# Tuning a nanobody against a bacterial metal-binding protein

The target is a metal-binding protein from Pseudomonadota, or possibly one domain of it.

Target sequence: MSRQWTLLGADGQPFLSDRPGSLGGHRRSHIYGRLDCPVALRLIAKGHDLRRNRVFFLDEVSACAAGYRPCARCLPEAYKRWKADLGDMD

Starting nanobody: QVQLQESGGGLVQAGGSLRLSCAASGNIRGIIAIGWYRQAPGKERELVASIVGKSATLYADSVKGRFTISRDNAKNTVYLQMNSLKPEDTAVYYCAARVRKGRFSDDLPFETYEYWGQGTQVTVSS

Here is the predicted structure of the unmutated complex.
């Protein structure tokens, strides 16, 4: 029996996936990061804003297309690439 | 403000090909992602293909191997090459772009705008 997960797609809209998300995101800040971040997991366990506003993405490309940027703390290499590619090309 | 102008739609027989173009103009430096969505009558709009950032791409599973998205930066134009077309590909195809809301700053929320073209009809006859 197949399990399904609700993820956000490239358009920022929910969809049902046969695969779990590989990244977690915060709907209000538009920042995505690793699922296994101990700080994020601790905040979720305490019932903070991140718990109520947590979203999930299949991959970084989908998260970026949906208007999210990588967390500089838990994804520092992705953040450097994102900033060079999208942040400072003015 | 970003303006998107689609072209290249039309009527084609199954197995045929079409190339859609989306010309972007205005404040295009902030484009994070640009690509194609489609909507068939009575169905929800769905992603077809998108270019994200510099060169990353996304494709719907239903078009992989048949459709190719590309970009000509000199012309600020995105193309969708559609090969091996099927009647199920019949839809209005929309160009859409996600654009950052201003200069990036770590001190401010990261926000974006969404812009859409008016759509171009693709009809694939059997």

The site spans a helical patch from target Val61 to Ala66, the loop after it, and the acidic C-terminal region around Trp82, Leu86 and Asp90. Asp11 and His30 lie in the site too. Numbering runs sequentially along each chain and follows no antibody scheme.

All structures and binding effects here are computed, and none is measured. Each round mutates the nanobody's best design so far, the incumbent, and compares the result with it.

## 1. What does phenylalanine 110 to tyrosine do?

It is expected to help, and becomes the incumbent. Either ring in this CDR3 position lies against target Gly67, Tyr68, Arg69 and Trp82, while the backbone hydrogen-bonds to His30. The added hydroxyl finds no bonding partner, so the benefit may come from small shifts nearby: binder Arg100 and Phe104 now rest on target Leu86, and binder Ile32 reaches Met89, though some other contacts lapse.

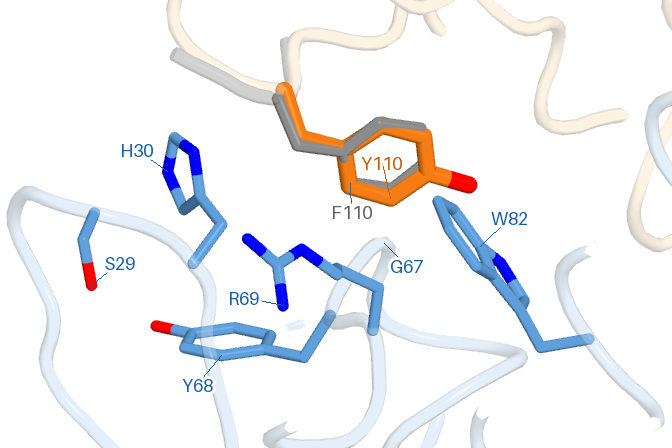
Phenylalanine 110 to tyrosine among target His30, Tyr68, Arg69 and Trp82, with the old side chain gray, the new one orange and target residues blue. In every panel, a dashed line is a polar contact in that particular model; the text follows the consensus of the predictions, so the two can differ.

## 2. What about arginine 103 to tryptophan with tyrosine 110 to phenylalanine?

The pair is predicted to diminish binding sharply. In CDR3, Trp103 touches target Asp90 as arginine did, and Phe110 keeps its packing while adding a backbone bond to target Ser29. The contacts don't explain the drop, though removing a positive charge beside an aspartate may contribute.

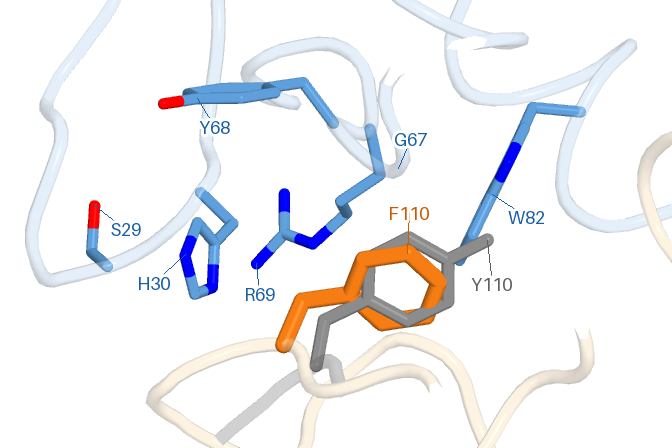
Tyrosine 110 to phenylalanine, with target Ser29, His30, Arg69 and Trp82.

## 3. How do arginine 100 to serine and glutamate 111 to histidine fare?

Together they give a predicted loss. Arg100 in CDR3 forms a salt bridge with target Asp90 and leans on Leu86, whereas the short, neutral serine only brushes Leu86. Glu111 has just a faint contact with target His30, which histidine gives up. The missing salt bridge is the likelier cause, but both changes arrive at once.

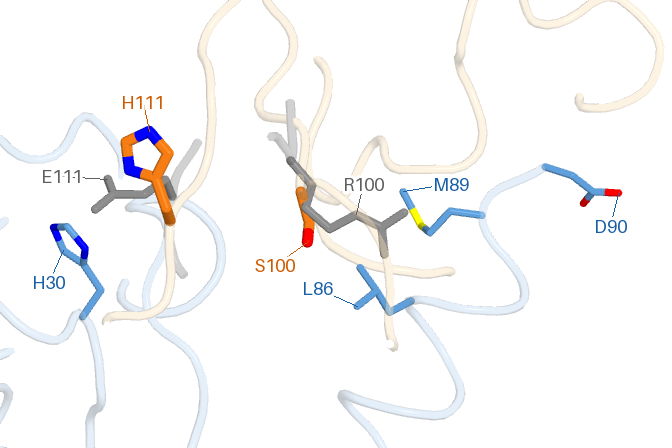
Arginine 100 to serine and glutamate 111 to histidine, with target His30, Leu86 and Asp90.

## 4. What happens with arginine 103 to glutamate?

A large loss is predicted, and the nanobody can no longer be placed reliably on the target. Arg103 sits against target Asp90, so glutamate would bring like charges together. Repulsion from the acidic tail is a reasonable inference.

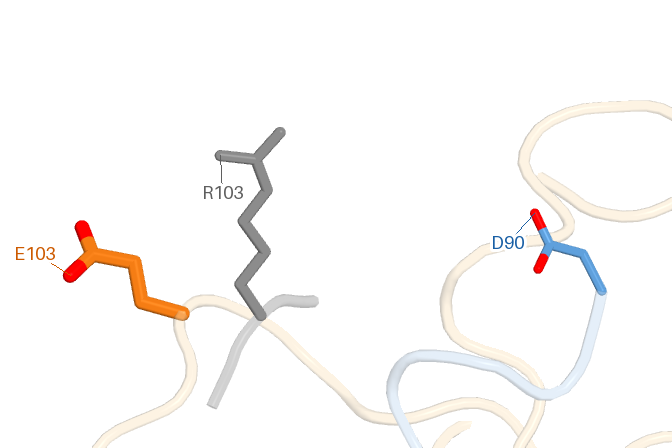
Arginine 103 to glutamate beside target Asp90.

## 5. Does isoleucine 31 to methionine matter?

Predicted binding is essentially unchanged, so the incumbent stays. Both side chains at this CDR1 position merely graze target Met89. Neighboring Ile32 loses its own contact with Met89 at no evident cost.

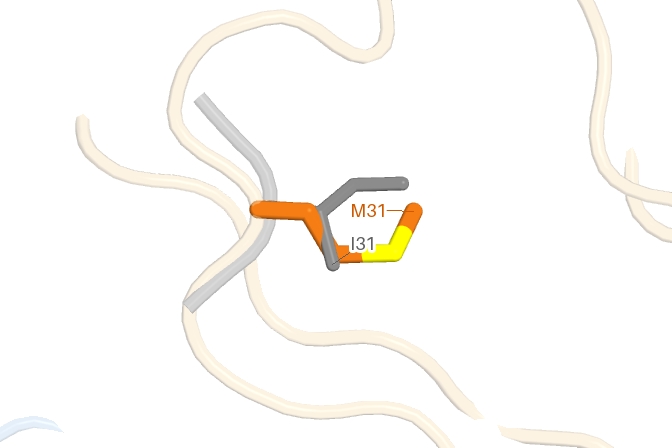
Isoleucine 31 to methionine, with no target residue close enough to draw.

## 6. What does arginine 100 to threonine do?

This mutation is expected to hurt. Threonine skims target Leu86 and Met89 but cannot replace the salt bridge to Asp90, and binder Arg103 also slips off Asp90. New contacts with target Ser29 and Gly67 don't compensate. Made alone, the change supports the idea that position 100 needs arginine's reach and charge.

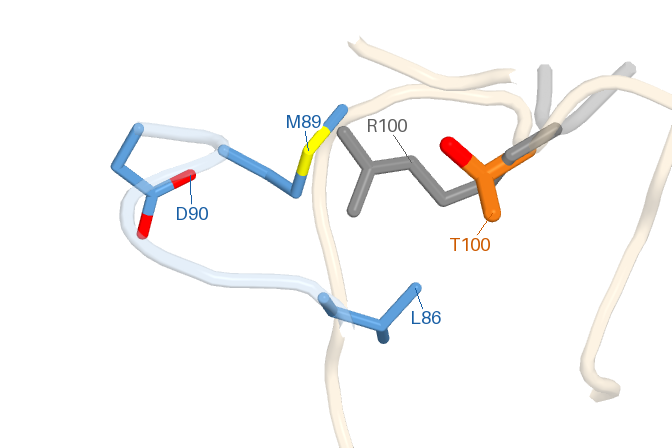
Arginine 100 to threonine, with target Leu86, Met89 and Asp90.

## 7. What about arginine 98 to serine, arginine 100 to leucine and aspartate 106 to asparagine?

The three CDR3 mutations bring a steep predicted loss, with no dependable binding position. In the incumbent, Arg98 hydrogen-bonds to the backbone of target Asp11 and Ala65, Arg100 pairs with Asp90, and Asp106 lightly touches Tyr79. Removing both arginines probably costs important anchors, though no single change can be blamed.

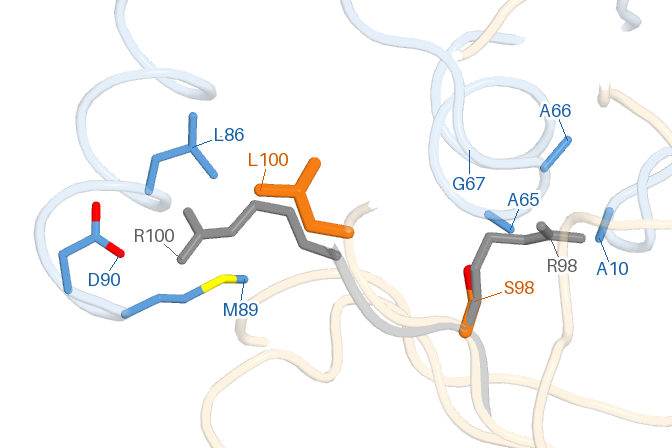
Arginine 98 to serine and arginine 100 to leucine, laid onto the earlier pose near target Ala65, Ala66, Leu86 and Asp90.

## 8. How do valine 52 to glutamine and glutamate 111 to leucine fare?

Binding is predicted to fall greatly, and the arrangement of the complex becomes uncertain. Val52 in CDR2 nestles against target Val61, Cys64 and Ala65, a nonpolar patch that plausibly suits a longer, polar glutamine poorly. Glu111 hardly meets the target, but its replacement could also contribute.

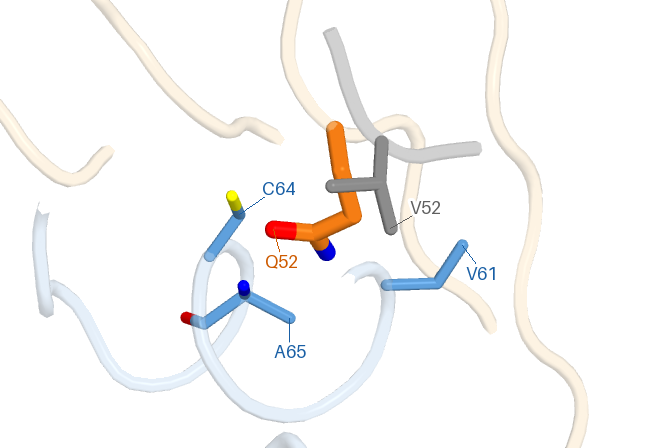
Valine 52 to glutamine against target Val61, Cys64 and Ala65.

## 9. What comes of arginine 29 to isoleucine, arginine 98 to glutamate and glutamate 114 to aspartate?

The set is expected to hurt badly, leaving no trustworthy pose. Arg29 in CDR1 bonds to the backbone of target Met89, and Arg98 to that of Asp11 and Ala65. Neither new side chain can donate such bonds. Glu114 in CDR3 only grazes target Asp11, making the arginines the stronger suspects.

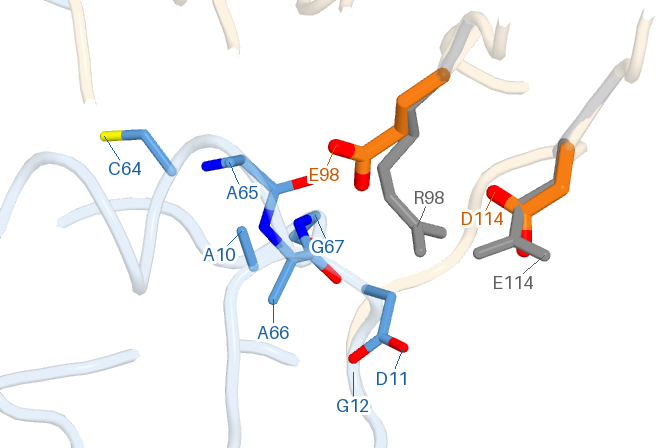
Arginine 98 to glutamate and glutamate 114 to aspartate, laid onto the earlier pose near target Asp11, Ala65 and Ala66.

## 10. What about isoleucine 31 to tyrosine with isoleucine 32 to valine?

This CDR1 pair is a predicted gain and becomes the incumbent. Tyr31 grazes target Met89 much as isoleucine did. The smaller Val32 gives up packing on Met89 for a light touch on Cys64, and binder Arg103 loses contact with target Asp90. These contacts don't account for the improvement, and neither mutation can claim it alone.

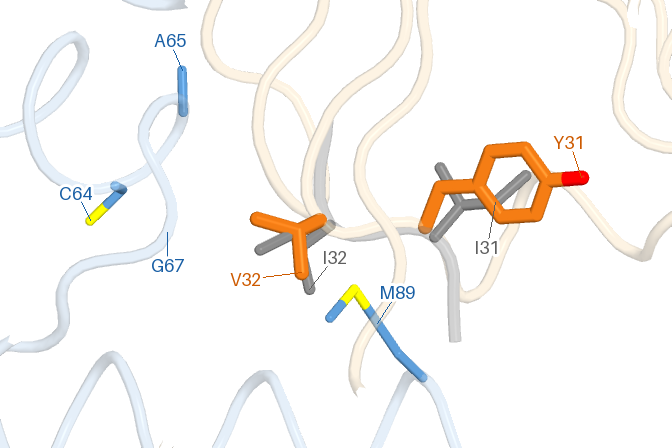
Isoleucine 31 to tyrosine and isoleucine 32 to valine, with target Cys64, Ala65 and Met89.

## 11. What does tyrosine 110 to phenylalanine do by itself?

It is predicted to diminish binding. Phenylalanine keeps the backbone bond to target His30 and the packing on Gly67, Arg69 and Trp82, but loses Tyr68. It has touched Tyr68 in earlier designs, so that is at most a partial explanation. The preference for tyrosine agrees with round 1.

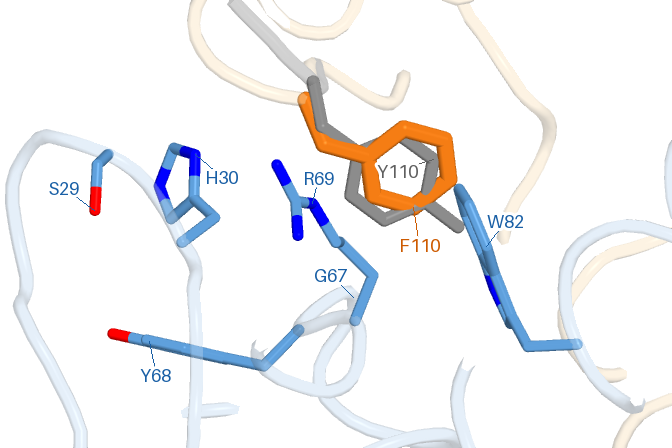
Tyrosine 110 to phenylalanine, with target Gly67, Tyr68, Arg69 and Trp82.

## 12. How do arginine 100 to proline, phenylalanine 104 to tyrosine and tyrosine 110 to phenylalanine fare?

A severe loss is predicted, with no convincing placement on the target. Proline cannot form Arg100's salt bridge to target Asp90 and may distort CDR3. Phe104 normally rests on target Trp82, Lys83 and Leu86, and the effect of changing it is hidden here, since losing Arg100 or Tyr110 is already unfavorable in the predictions.

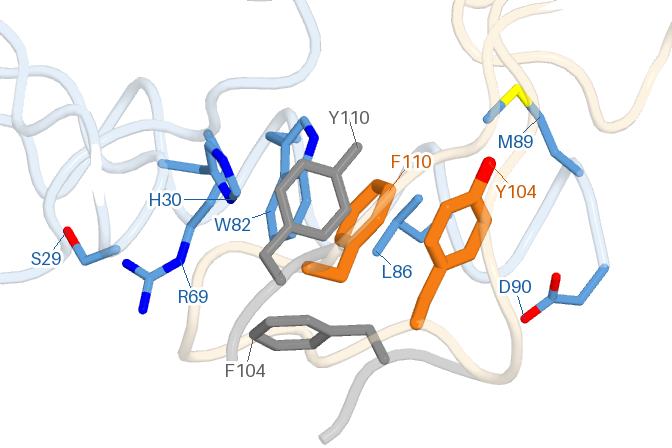
Phenylalanine 104 to tyrosine and tyrosine 110 to phenylalanine, laid onto the earlier pose near target His30, Arg69, Trp82 and Leu86.

## 13. What does phenylalanine 104 to tyrosine do alone?

It makes no appreciable difference to predicted binding and is not kept. Tyrosine covers target Trp82, Lys83 and Leu86 just as phenylalanine does, and its hydroxyl makes no hydrogen bond to the target in this design.

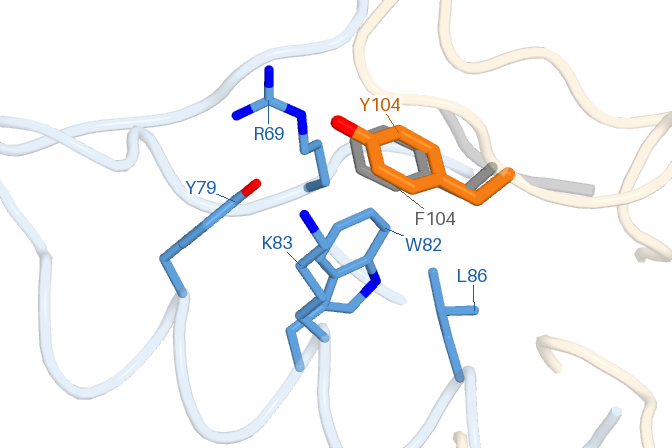
Phenylalanine 104 to tyrosine, with target Trp82, Lys83 and Leu86.

## 14. What happens with serine 105 to aspartate?

The result is a large predicted loss. Neither side chain has a lasting contact with the target, yet the nanobody shifts and its Asp106 loses a salt bridge to target Lys83. Adjacent negative charges may reshape CDR3, suggesting that a residue can matter without touching the target.

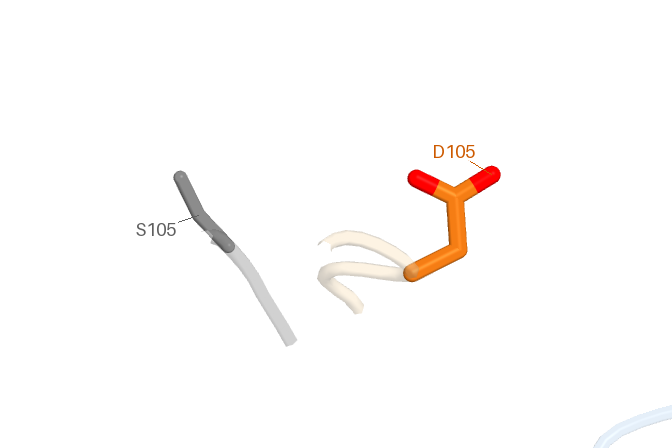
Serine 105 to aspartate, with the old binder laid onto the new pose and no target residue close enough to draw.

## 15. What comes of alanine 33 to serine, glycine 53 to leucine and phenylalanine 104 to tyrosine?

The trio is predicted to boost binding and becomes the incumbent. Ser33 in CDR1 keeps alanine's packing on target Ala65 and adds a hydrogen bond to its backbone. In CDR2, where glycine scarcely reaches target Met89, Leu53 lays a nonpolar side chain against Cys64, Trp82 and Met89.

Tyr104 keeps the ring's packing and now hydrogen-bonds to target Arg69 and Tyr79, while binder Arg103 returns to Asp90. Since Tyr104 alone is neutral in round 13, the gain probably depends on one or both of its companions.

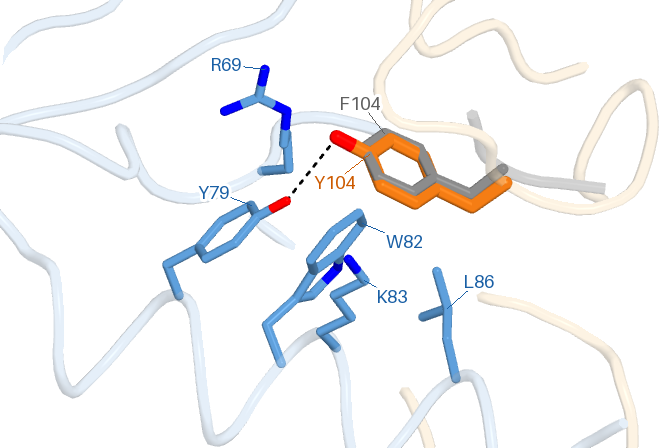
Phenylalanine 104 to tyrosine, with target Arg69, Tyr79, Trp82, Lys83 and Leu86.

## 16. What about tyrosine 31 to arginine, arginine 100 to leucine and tyrosine 104 to phenylalanine?

They are expected to hurt. Arg31 and Leu100 both lack stable target contacts, so the Arg100 salt bridge to target Asp90 is gone. Phe104 still packs but cannot hydrogen-bond to target Arg69 or Tyr79. Binder Arg29 and Tyr37 also lose bonds to the backbone of target Asp88 and Asp11. The cost may be shared among these changes.

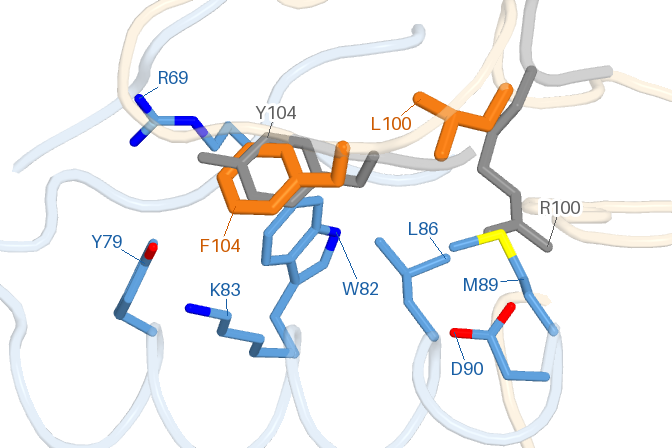
Arginine 100 to leucine and tyrosine 104 to phenylalanine, with target Arg69, Tyr79, Leu86 and Asp90.

## 17. How do serine 33 to leucine and leucine 58 to phenylalanine fare?

Predicted binding drops steeply, and the pose becomes unreliable. Leucine cannot make Ser33's side-chain bond to target Ala65, and Leu58 in CDR2 already lies against target Val61. Both replacements are bulkier, so either could crowd this helix.

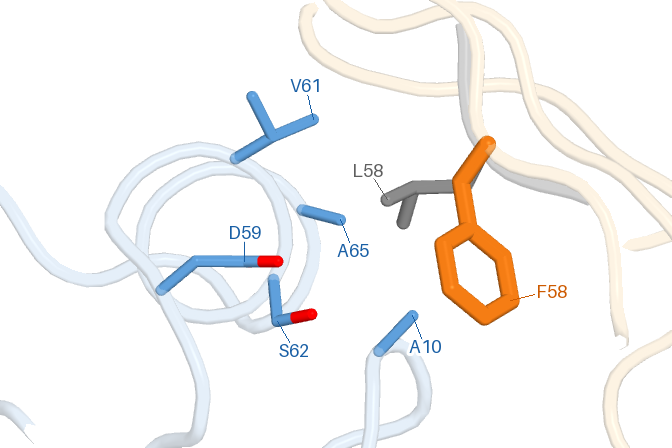
Leucine 58 to phenylalanine, laid onto the earlier pose near target Val61, Ser62 and Ala65.

## 18. What comes of arginine 29 to glutamate, leucine 58 to phenylalanine and glutamate 114 to tryptophan?

The combination is a heavy predicted loss, without a credible bound arrangement. Arg29 bonds to the backbone of target Asp88, Met89 and Asp90, an acidic stretch likely to repel glutamate. Phe58 again adds bulk by target Val61, and tryptophan replaces a residue that hardly touches Asp11. Their separate effects are unknown.

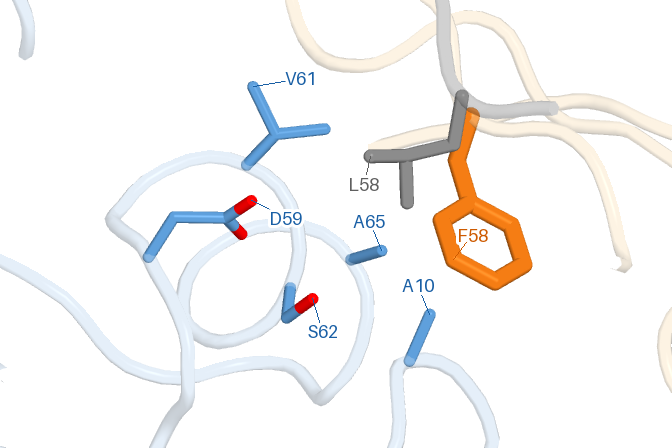
Leucine 58 to phenylalanine, with target Asp59, Val61, Ser62 and Ala65.

## What the target wants

The best design is the one from round 15, predicted to bind far better than the start, with a confidently modelled interface. It carries Tyr31, Val32, Ser33, Leu53, Tyr104 and Tyr110.

Final nanobody: QVQLQESGGGLVQAGGSLRLSCAASGNIRGYVSIGWYRQAPGKERELVASIVLKSATLYADSVKGRFTISRDNAKNTVYLQMNSLKPEDTAVYYCAARVRKGRYSDDLPYETYEYWGQGTQVTVSS

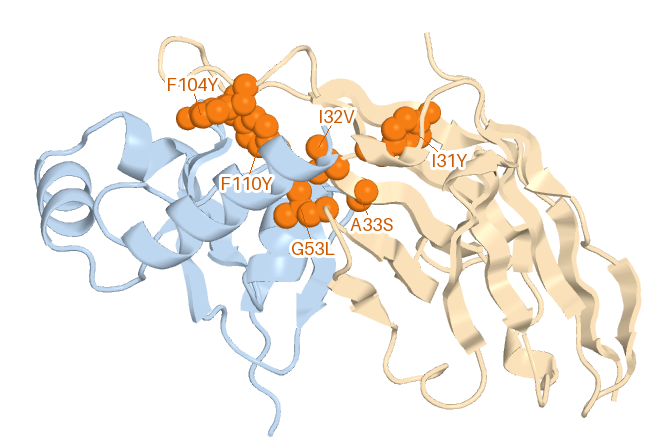
The final complex, with the target pale blue, the nanobody pale orange and the side chains that differ from the start as orange spheres.

The predictions favor positive charge facing the target's acidic tail. Binder Arg100 and Arg103 form salt bridges with Asp90, and replacing either alone is expected to hurt. Binder Lys54 pairs with target Asp88, while Arg29 and Arg98 grip the target's backbone at the tail and at Ala65 and Ala66. Framework Tyr37, Arg45 and Trp116 surround target Asp11.

Around the target's Val61 to Ala65 patch, the favored design has aliphatic side chains at binder positions 52, 53 and 58, and a small hydrogen-bonding serine at 33. Near target Arg69 and Trp82 it uses aromatic rings, with tyrosine preferred at 110 and bonding at 104 in the final setting.

The predictions argue against removing the interface arginines or placing acids at 103 or 105. More tentatively, since these changes come only in combinations, they also disfavor acids at 29 or 98, a polar side chain at 52, and extra bulk at 33 or 58.